User: An exposed phenylalanine sits beside a glutamate in a loop of the target, an acylphosphatase-like domain-containing protein from Lipomycetaceae. How does this nanobody meet it?

Target: MESGVRRIRYEVTGYVQAVGYRRYVEKLAKDIGDITGFACNTVYGSVRGEAQTEFPDALNRFVEGLRVGTEQSKIENVEINNMPALPNETEFTIKKGVF

Starting nanobody: QVQLVESGGGLVQAGGSLRLSCAASGSTVSIYRIGWYRQAPGKQRELVAVINTRGITNYADSVEGRSTISSDNAKNTVYLQLSSLKPEDTAVYYCNARPGPGPILDDAGNYWGQGTQVTVSS

Predicted complex (target, then binder):
Amino acid sequence: MESGVRRIRYEVTGYVQAVGYRRYVEKLAKDIGDITGFACNTVYGSVRGEAQTEFPDALNRFVEGLRVGTEQSKIENVEINNMPALPNETEFTIKKGVF
Amino acid sequence: QVQLVESGGGLVQAGGSLRLSCAASGSTVSIYRIGWYRQAPGKQRELVAVINTRGITNYADSVEGRSTISSDNAKNTVYLQLSSLKPEDTAVYYCNARPGPGPILDDAGNYWGQGTQVTVSS
């Protein structure tokens, strides 16, 4: 049994592409520490990703940070769903391209 | 490639304090994510605190506000200061080193010490 590891998938809608939002999310994850996962742009204009950590408080801070964004972004909705953890993930990355 | 030796455990009364040490040899402690884990009899091992290679710390809810993890790179040692100790803190405390964030890897690159016993009497 994993020791409290929780993984989420998230999708952020609003004005969130081409406004530095994925870089903001990457920095958010790295500044909190012990968060792995990714962020990517979607073909629908949203940002989607996944985030995983052993620390519930760190994950809560990450989710709260998704709702803040940059001065140039406008967050309309943040959808969160639990998902199974991945073993051996060691980074938080930006996936280039549009998905 | 790194060996870890824990020390500083012992018997202490509730409300007391202890500082645990995780001395590293064979490699530099600062290139690893260092975690403290504990295991009480009949329970699974649980994460207590971590310090990563950037010096960022995270704590389990059960010890937040009562613990501090820190590194002394000149001594190649990571410390866990525990205060306001409770009988529930009784456990063997283990130090763990691995190269990055994320869950514990099952294989190479995941190093453990032998543990140090902490016993908190009421």

Model: The complexes are computer models, so every structure and binding outcome here is a prediction. Numbering is sequential along each chain, not by an antibody scheme. The binder's Leu47, Val50 and Asn58 gather around that phenylalanine, the target's Phe55, while its Arg33 forms salt bridges with the target's Asp34 and Glu54.

User: What do P101I and I104N do in CDR3? The binder's Pro101 rests on the target's Thr36 and Thr90, and Ile104 has no steady contact.

Model: Predicted binding is much stronger, making this the running best. The pose shifts, and Ile101 lies against the target's Val5, Asp34, Thr36 and Thr53, with backbone hydrogen bonds to Gln52, Asn88 and Glu89. Asn104 only grazes the target's Pro87. Isoleucine offers a branched greasy surface and a backbone NH that proline lacks, which may explain the gain, though the mutations are not separated.

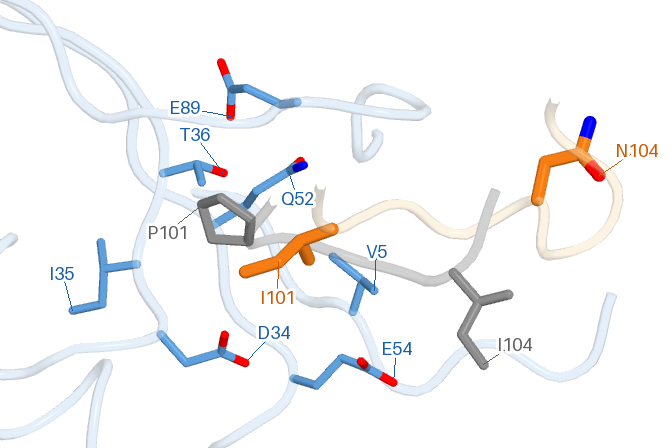
P101I and I104N near the target's Val5, Asp34, Thr36 and Gln52, with the old binder laid onto the new pose, old side chains gray, new ones orange and target residues blue. The close-ups each come from a single predicted structure, whose polar contacts are dashed; the text follows the consensus of the predictions, so the two can differ.

User: How about P103A with N110V, also in CDR3? Pro103 now sits against the target's Ala85, Leu86 and Pro87, while Asn110 has no lasting contact.

Model: Predicted affinity falls sharply. Ala103 keeps the target's Ala85 and makes a backbone hydrogen bond with Leu86, but loses Pro87. Val110 stays off the target. The proline ring may supply useful surface and stiffness, but either mutation could be responsible.

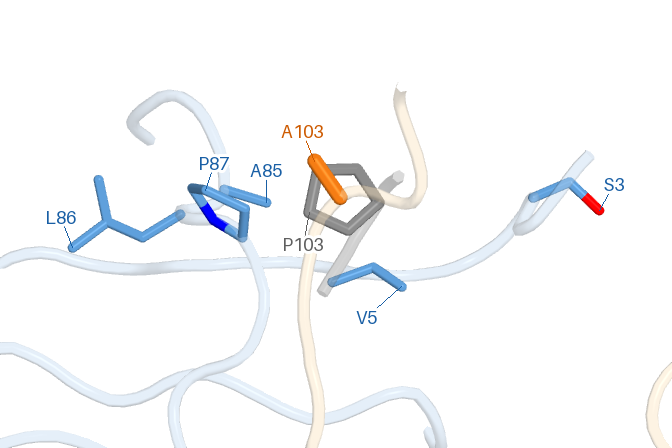
P103A beside the target's Ala85, Leu86 and Pro87.

User: And P99R with N104S? In CDR3, Pro99 brushes the target's Asn88 and Thr90, and Asn104 its Pro87.

Model: This variant is predicted to bind better and becomes the running best. Arg99 only skims the target's Thr90, and Ser104 its Asn88. The binder's Asn58 gains a hydrogen bond to the backbone of the target's Gly33, while CDR3 loses contacts with Thr53 and Pro87. Neither new side chain grips anything, so the effect may come through loop shape.

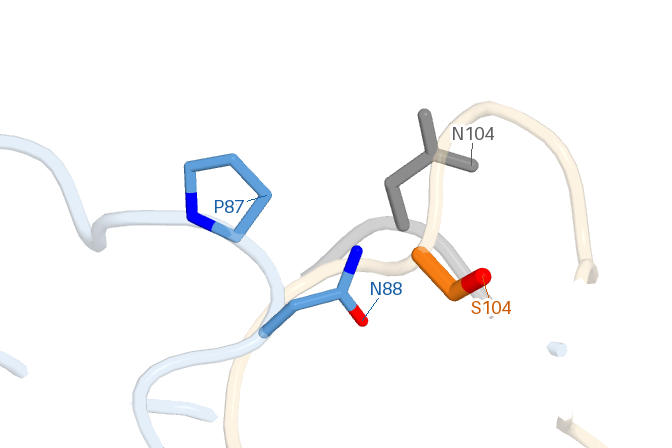
N104S near the target's Pro87 and Asn88.

User: In CDR2, Tyr59 makes only glancing contact with the target's Phe55. What happens with Y59T?

Model: It is predicted to be strongly deleterious, and the binder has no reliable placement on the target. So faint a contact does not explain this. The aromatic ring may support the nanobody's own structure next to Asn58.

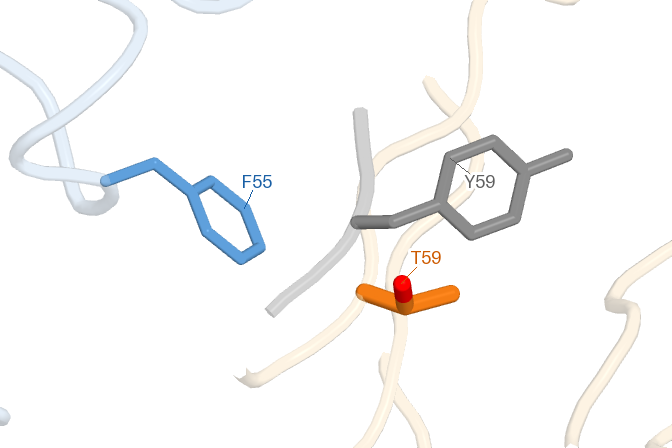
Y59T near the target's Phe55.

User: What about R54D with Y59F? The binder's Arg54, in CDR2, leans on the target's Lys30 and hydrogen bonds to its backbone, and Tyr59 grazes Phe55.

Model: The pair underperforms badly in silico. Asp54 hardly reaches the target's Lys30, and the binder's Ile56 and Asn58 lose their contacts with Gly33. Phe59 grazes the target's Phe55 as before. Aspartate cannot donate arginine's hydrogen bond and brings negative charge toward the target's Asp31, a plausible cause, although the lost tyrosine hydroxyl could matter too.

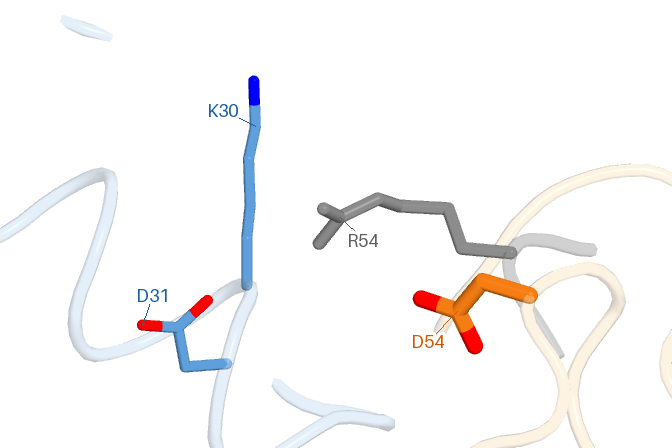
R54D beside the target's Lys30 and Asp31.

User: How do N52S and R99Q fare? Asn52 in CDR2 lightly touches the target's Gly33 and Asp34, and Arg99 its Thr90.

Model: Predicted binding is much weaker, with no dependable arrangement of the complex. Both old contacts are too light to account for that, and this pair cannot show which mutation matters.

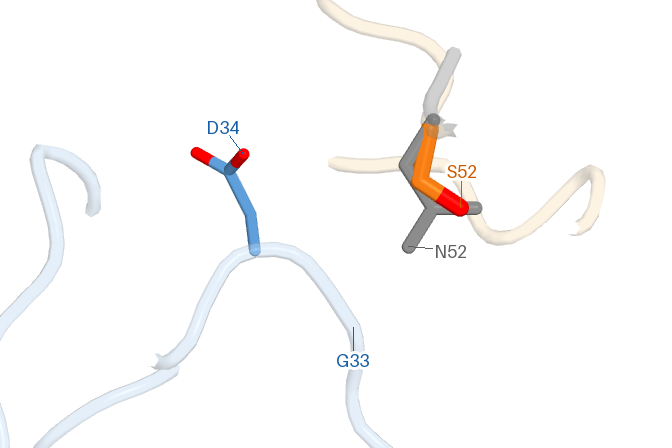
N52S near the target's Gly33 and Asp34, with the variant laid onto the earlier design's pose.

User: Ile56 in CDR2 lies against the target's Gly33. What does I56R do?

Model: It is predicted to bind far worse. Arg56 does form a salt bridge with Asp31 in the target's helix, but gives up the packing at Gly33. An exposed ion pair probably cannot repay the loss of a compact nonpolar side chain fitted against the backbone.

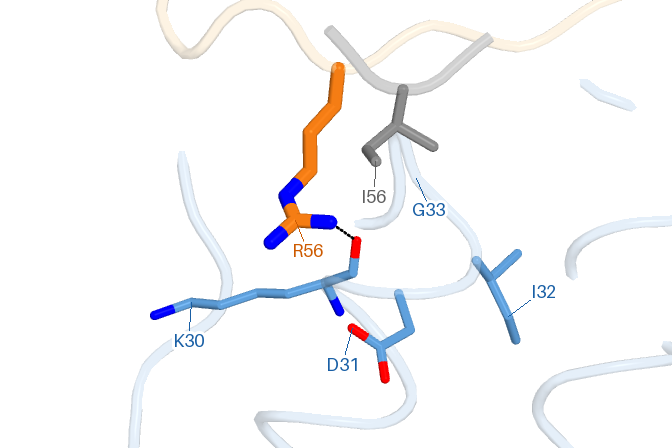
I56R beside the target's Lys30, Asp31, Ile32 and Gly33.

User: And N52S alone, where Asn52 just reaches the target's Gly33 and Asp34?

Model: Predicted affinity drops steeply, and the binder's position is again uncertain. This mutation is therefore enough to account for the earlier loss alongside R99Q. The asparagine amide may help hold CDR2 in shape.

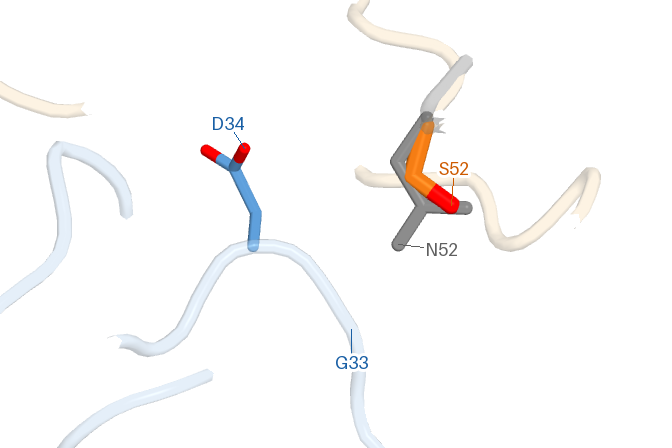
N52S alone near the target's Gly33 and Asp34, with the variant laid onto the earlier design's pose.

User: What of Y59K with I101K? Tyr59 skims the target's Phe55. Ile101 nestles against its Val5, Asp34 and Thr36, with backbone bonds to Gln52, Asn88 and Glu89.

Model: Together they are predicted to be highly deleterious, and no trustworthy pose emerges. Lysine may suit the snug site at 101 poorly, but replacing Tyr59 alone already carries a large predicted cost, so the blame cannot be assigned.

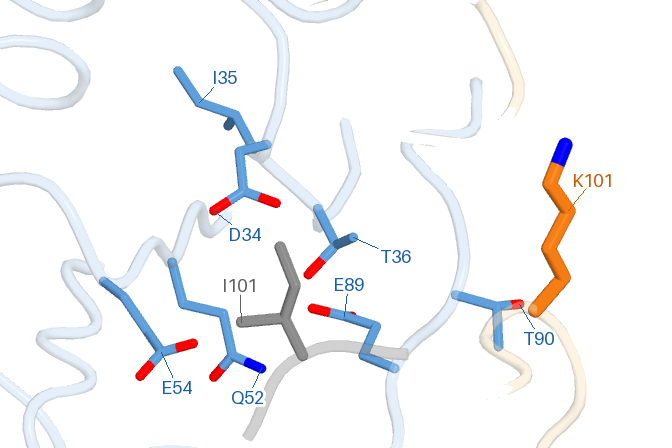
I101K near the target's Asp34, Thr36, Gln52 and Glu89, with the variant laid onto the earlier design's pose.

User: Suppose the mutations are I101R and G102M. Ile101 has those same contacts, and Gly102 passes lightly by the target's Val5, Gln52, Leu86, Pro87 and Asn88.

Model: This variant is predicted to bind much worse, and the model cannot settle its position. Two long side chains probably crowd a stretch where the binder's backbone runs close to the target, though either might suffice.

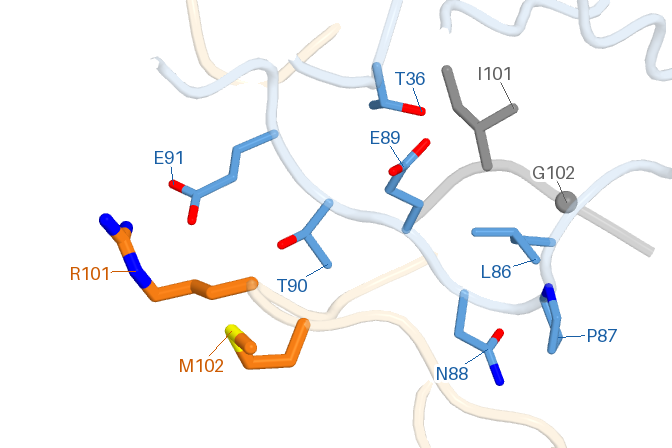
I101R and G102M near the target's Thr36 and its Leu86 to Glu91 stretch, with the variant laid onto the earlier design's pose.

User: And N52D with R99N? Asn52 brushes the target's Gly33 and Asp34, and Arg99 its Thr90.

Model: Predicted binding is weaker. Both new residues keep those faint contacts, while the binder's Ile101 loses the target's Val5 and Pro103 regains Pro87. Aspartate preserves asparagine's shape, perhaps why this costs less than serine, but it puts a negative charge near the target's Asp34. Losing Arg99 may also contribute.

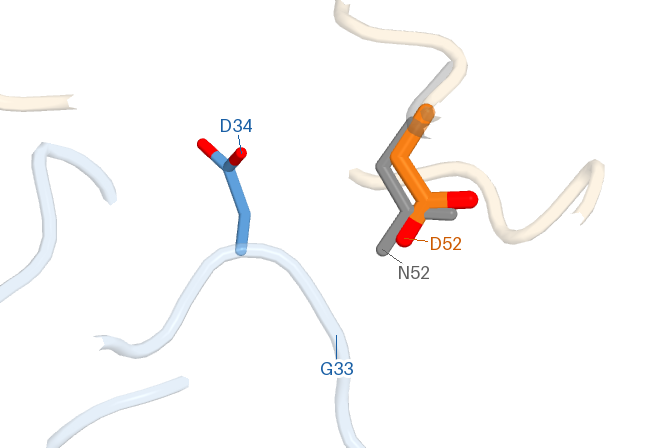
N52D beside the target's Gly33 and Asp34.

User: What about N58D with G100A? Asn58 hydrogen bonds to the backbone of the target's Ile32 and Gly33 and rests on Phe55. Gly100, in CDR3, skirts the target's Asn88, Glu89 and Thr90.

Model: Predicted affinity falls a long way, leaving no credible pose. Aspartate lacks the amide NH2 that can donate to backbone carbonyls, and alanine adds bulk to the loop. Either could explain the loss.

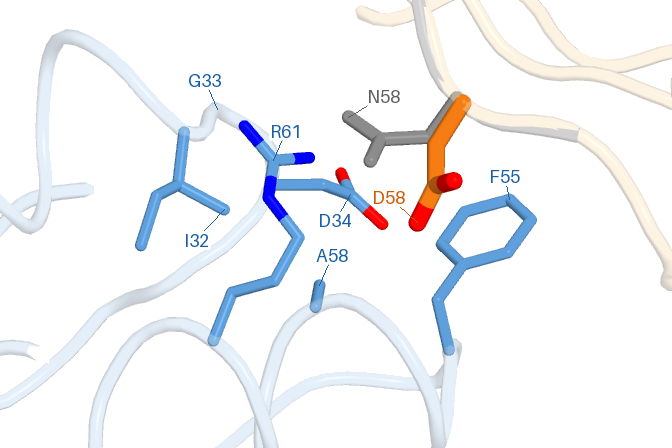
N58D near the target's Ile32, Gly33, Phe55 and Arg61, with the variant laid onto the earlier design's pose.

User: What does G100I do by itself, given Gly100's light contact with the target's Asn88, Glu89 and Thr90?

Model: It heavily underperforms the running best in silico, and the docking is unresolved. The loop likely needs glycine's small size or backbone freedom here, which would also fit the variant containing G100A.

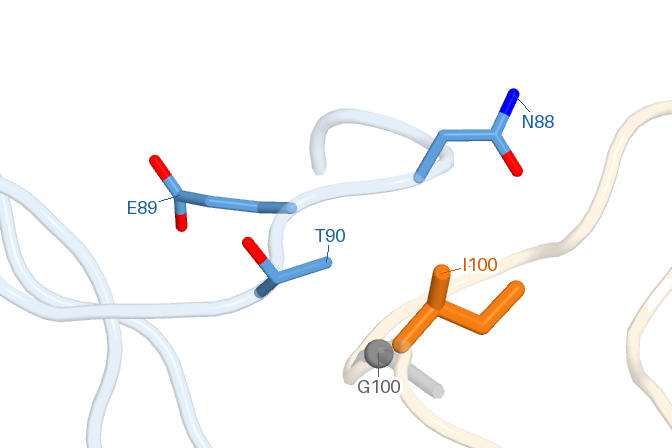
G100I beside the target's Asn88, Glu89 and Thr90.

User: Ser104 only grazes the target's Asn88. How does S104N fare?

Model: Predicted affinity rises, so this is the new running best. Asn104 merely brushes the target's Met1, but the binder's Gly102 and Pro103 gain backbone hydrogen bonds to Ser3, and its Arg33 adds packing against Asp34. Asparagine may favor a loop shape that meets the target's N-terminus. Since this reverses N104S, the earlier gain from that pair points to P99R.

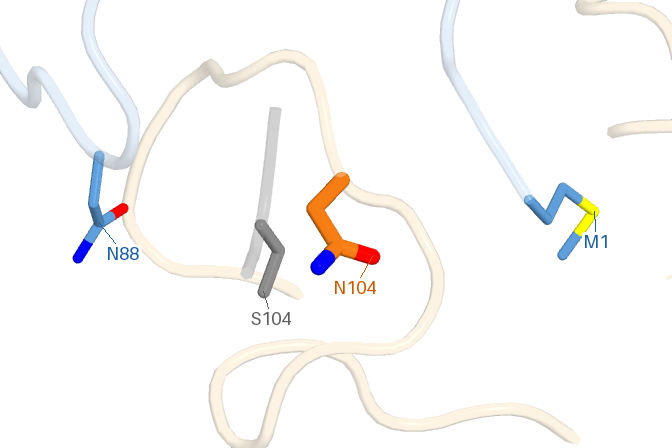
S104N near the target's Met1 and Asn88.

User: Gly102 now has that backbone bond to the target's Ser3. What happens with G102A?

Model: Predicted binding is far weaker. Ala102 loses the bond and only skims the target's Val5 and Asn88, while the binder's Ile101 trades its hydrogen bond to Gln52 for packing. Even a methyl group seems to disturb the backbone's path, consistent with the variant containing G102M.

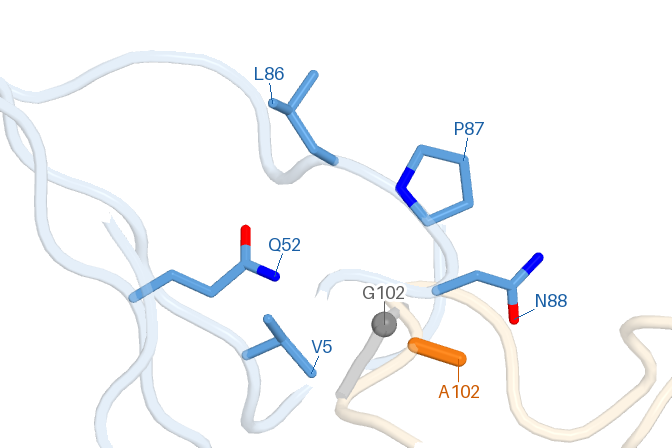
G102A among the target's Val5, Gln52, Leu86, Pro87 and Asn88.

User: And P103V with N104I? Pro103 bonds backbone to backbone with the target's Ser3 and sits on Ala85, and Asn104 brushes Met1.

Model: The variant is predicted to bind considerably worse. Val103 moves to the target's Val5 and Glu54, with a backbone bond to Asn88, which Ile104 grazes. The binder's Arg98 gains a salt bridge with the target's Glu54, but Ile101 loses Val5 and Arg45 loses Met1. The loop appears to settle differently, and either mutation could drive that.

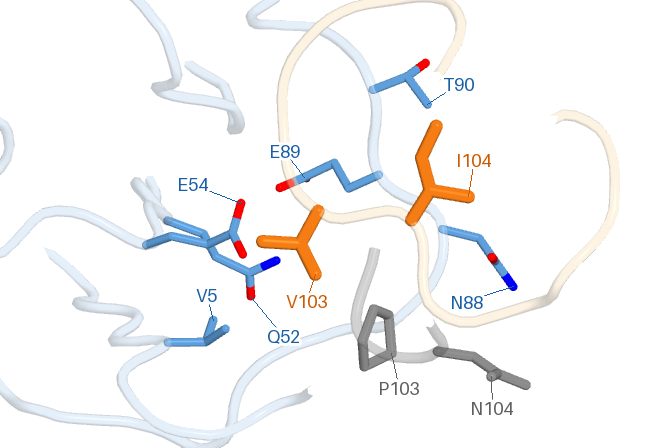
P103V and N104I near the target's Val5, Glu54 and Asn88, with the old binder laid onto the new pose.

User: Which design comes out best overall?

Model: The one carrying P99R, P101I and I104N. It is predicted to bind far better than the start, with a confidently modeled interface.

Final nanobody: QVQLVESGGGLVQAGGSLRLSCAASGSTVSIYRIGWYRQAPGKQRELVAVINTRGITNYADSVEGRSTISSDNAKNTVYLQLSSLKPEDTAVYYCNARRGIGPNLDDAGNYWGQGTQVTVSS

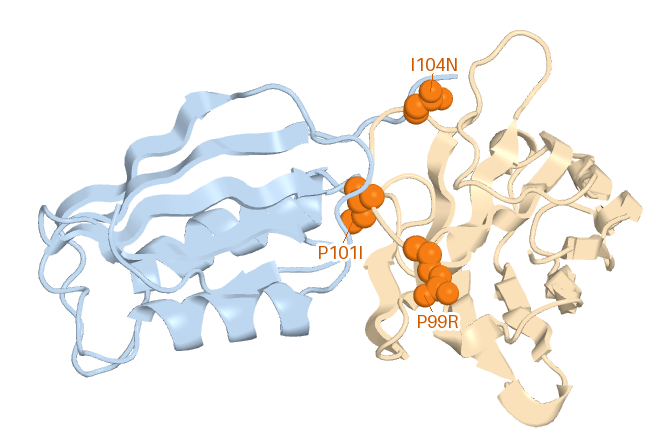
The whole final complex, with the target pale blue, the binder pale orange and side chains that differ from the start as orange spheres.

User: So what does this target want from a binder?

Model: The predictions favor nonpolar binder side chains at 47 and 50 around the target's Phe55, with Arg33 pairing with its Asp34 and Glu54, and Tyr37 hydrogen bonding to Glu54. These contacts are modeled but never varied. Along the target's Lys30 to Gly33, the favored binder has hydrogen bond donors at Arg54 and Asn58 and a compact hydrophobe at Ile56, and keeps Asn52 and Tyr59 despite their light contacts.

In CDR3, the predictions favor Arg99, glycines at 100 and 102, a branched hydrophobe at 101 against the target's Val5 and Thr36, then Pro103 and Asn104. This loop binds largely through backbone hydrogen bonds, with Leu105 and Asp106 holding the target's N-terminus. The predictions disfavor bulk at the glycines and trading close packing for a salt bridge. Less certainly, because those mutations come in pairs, they disfavor new acidic residues in CDR2 and long charged side chains at 101.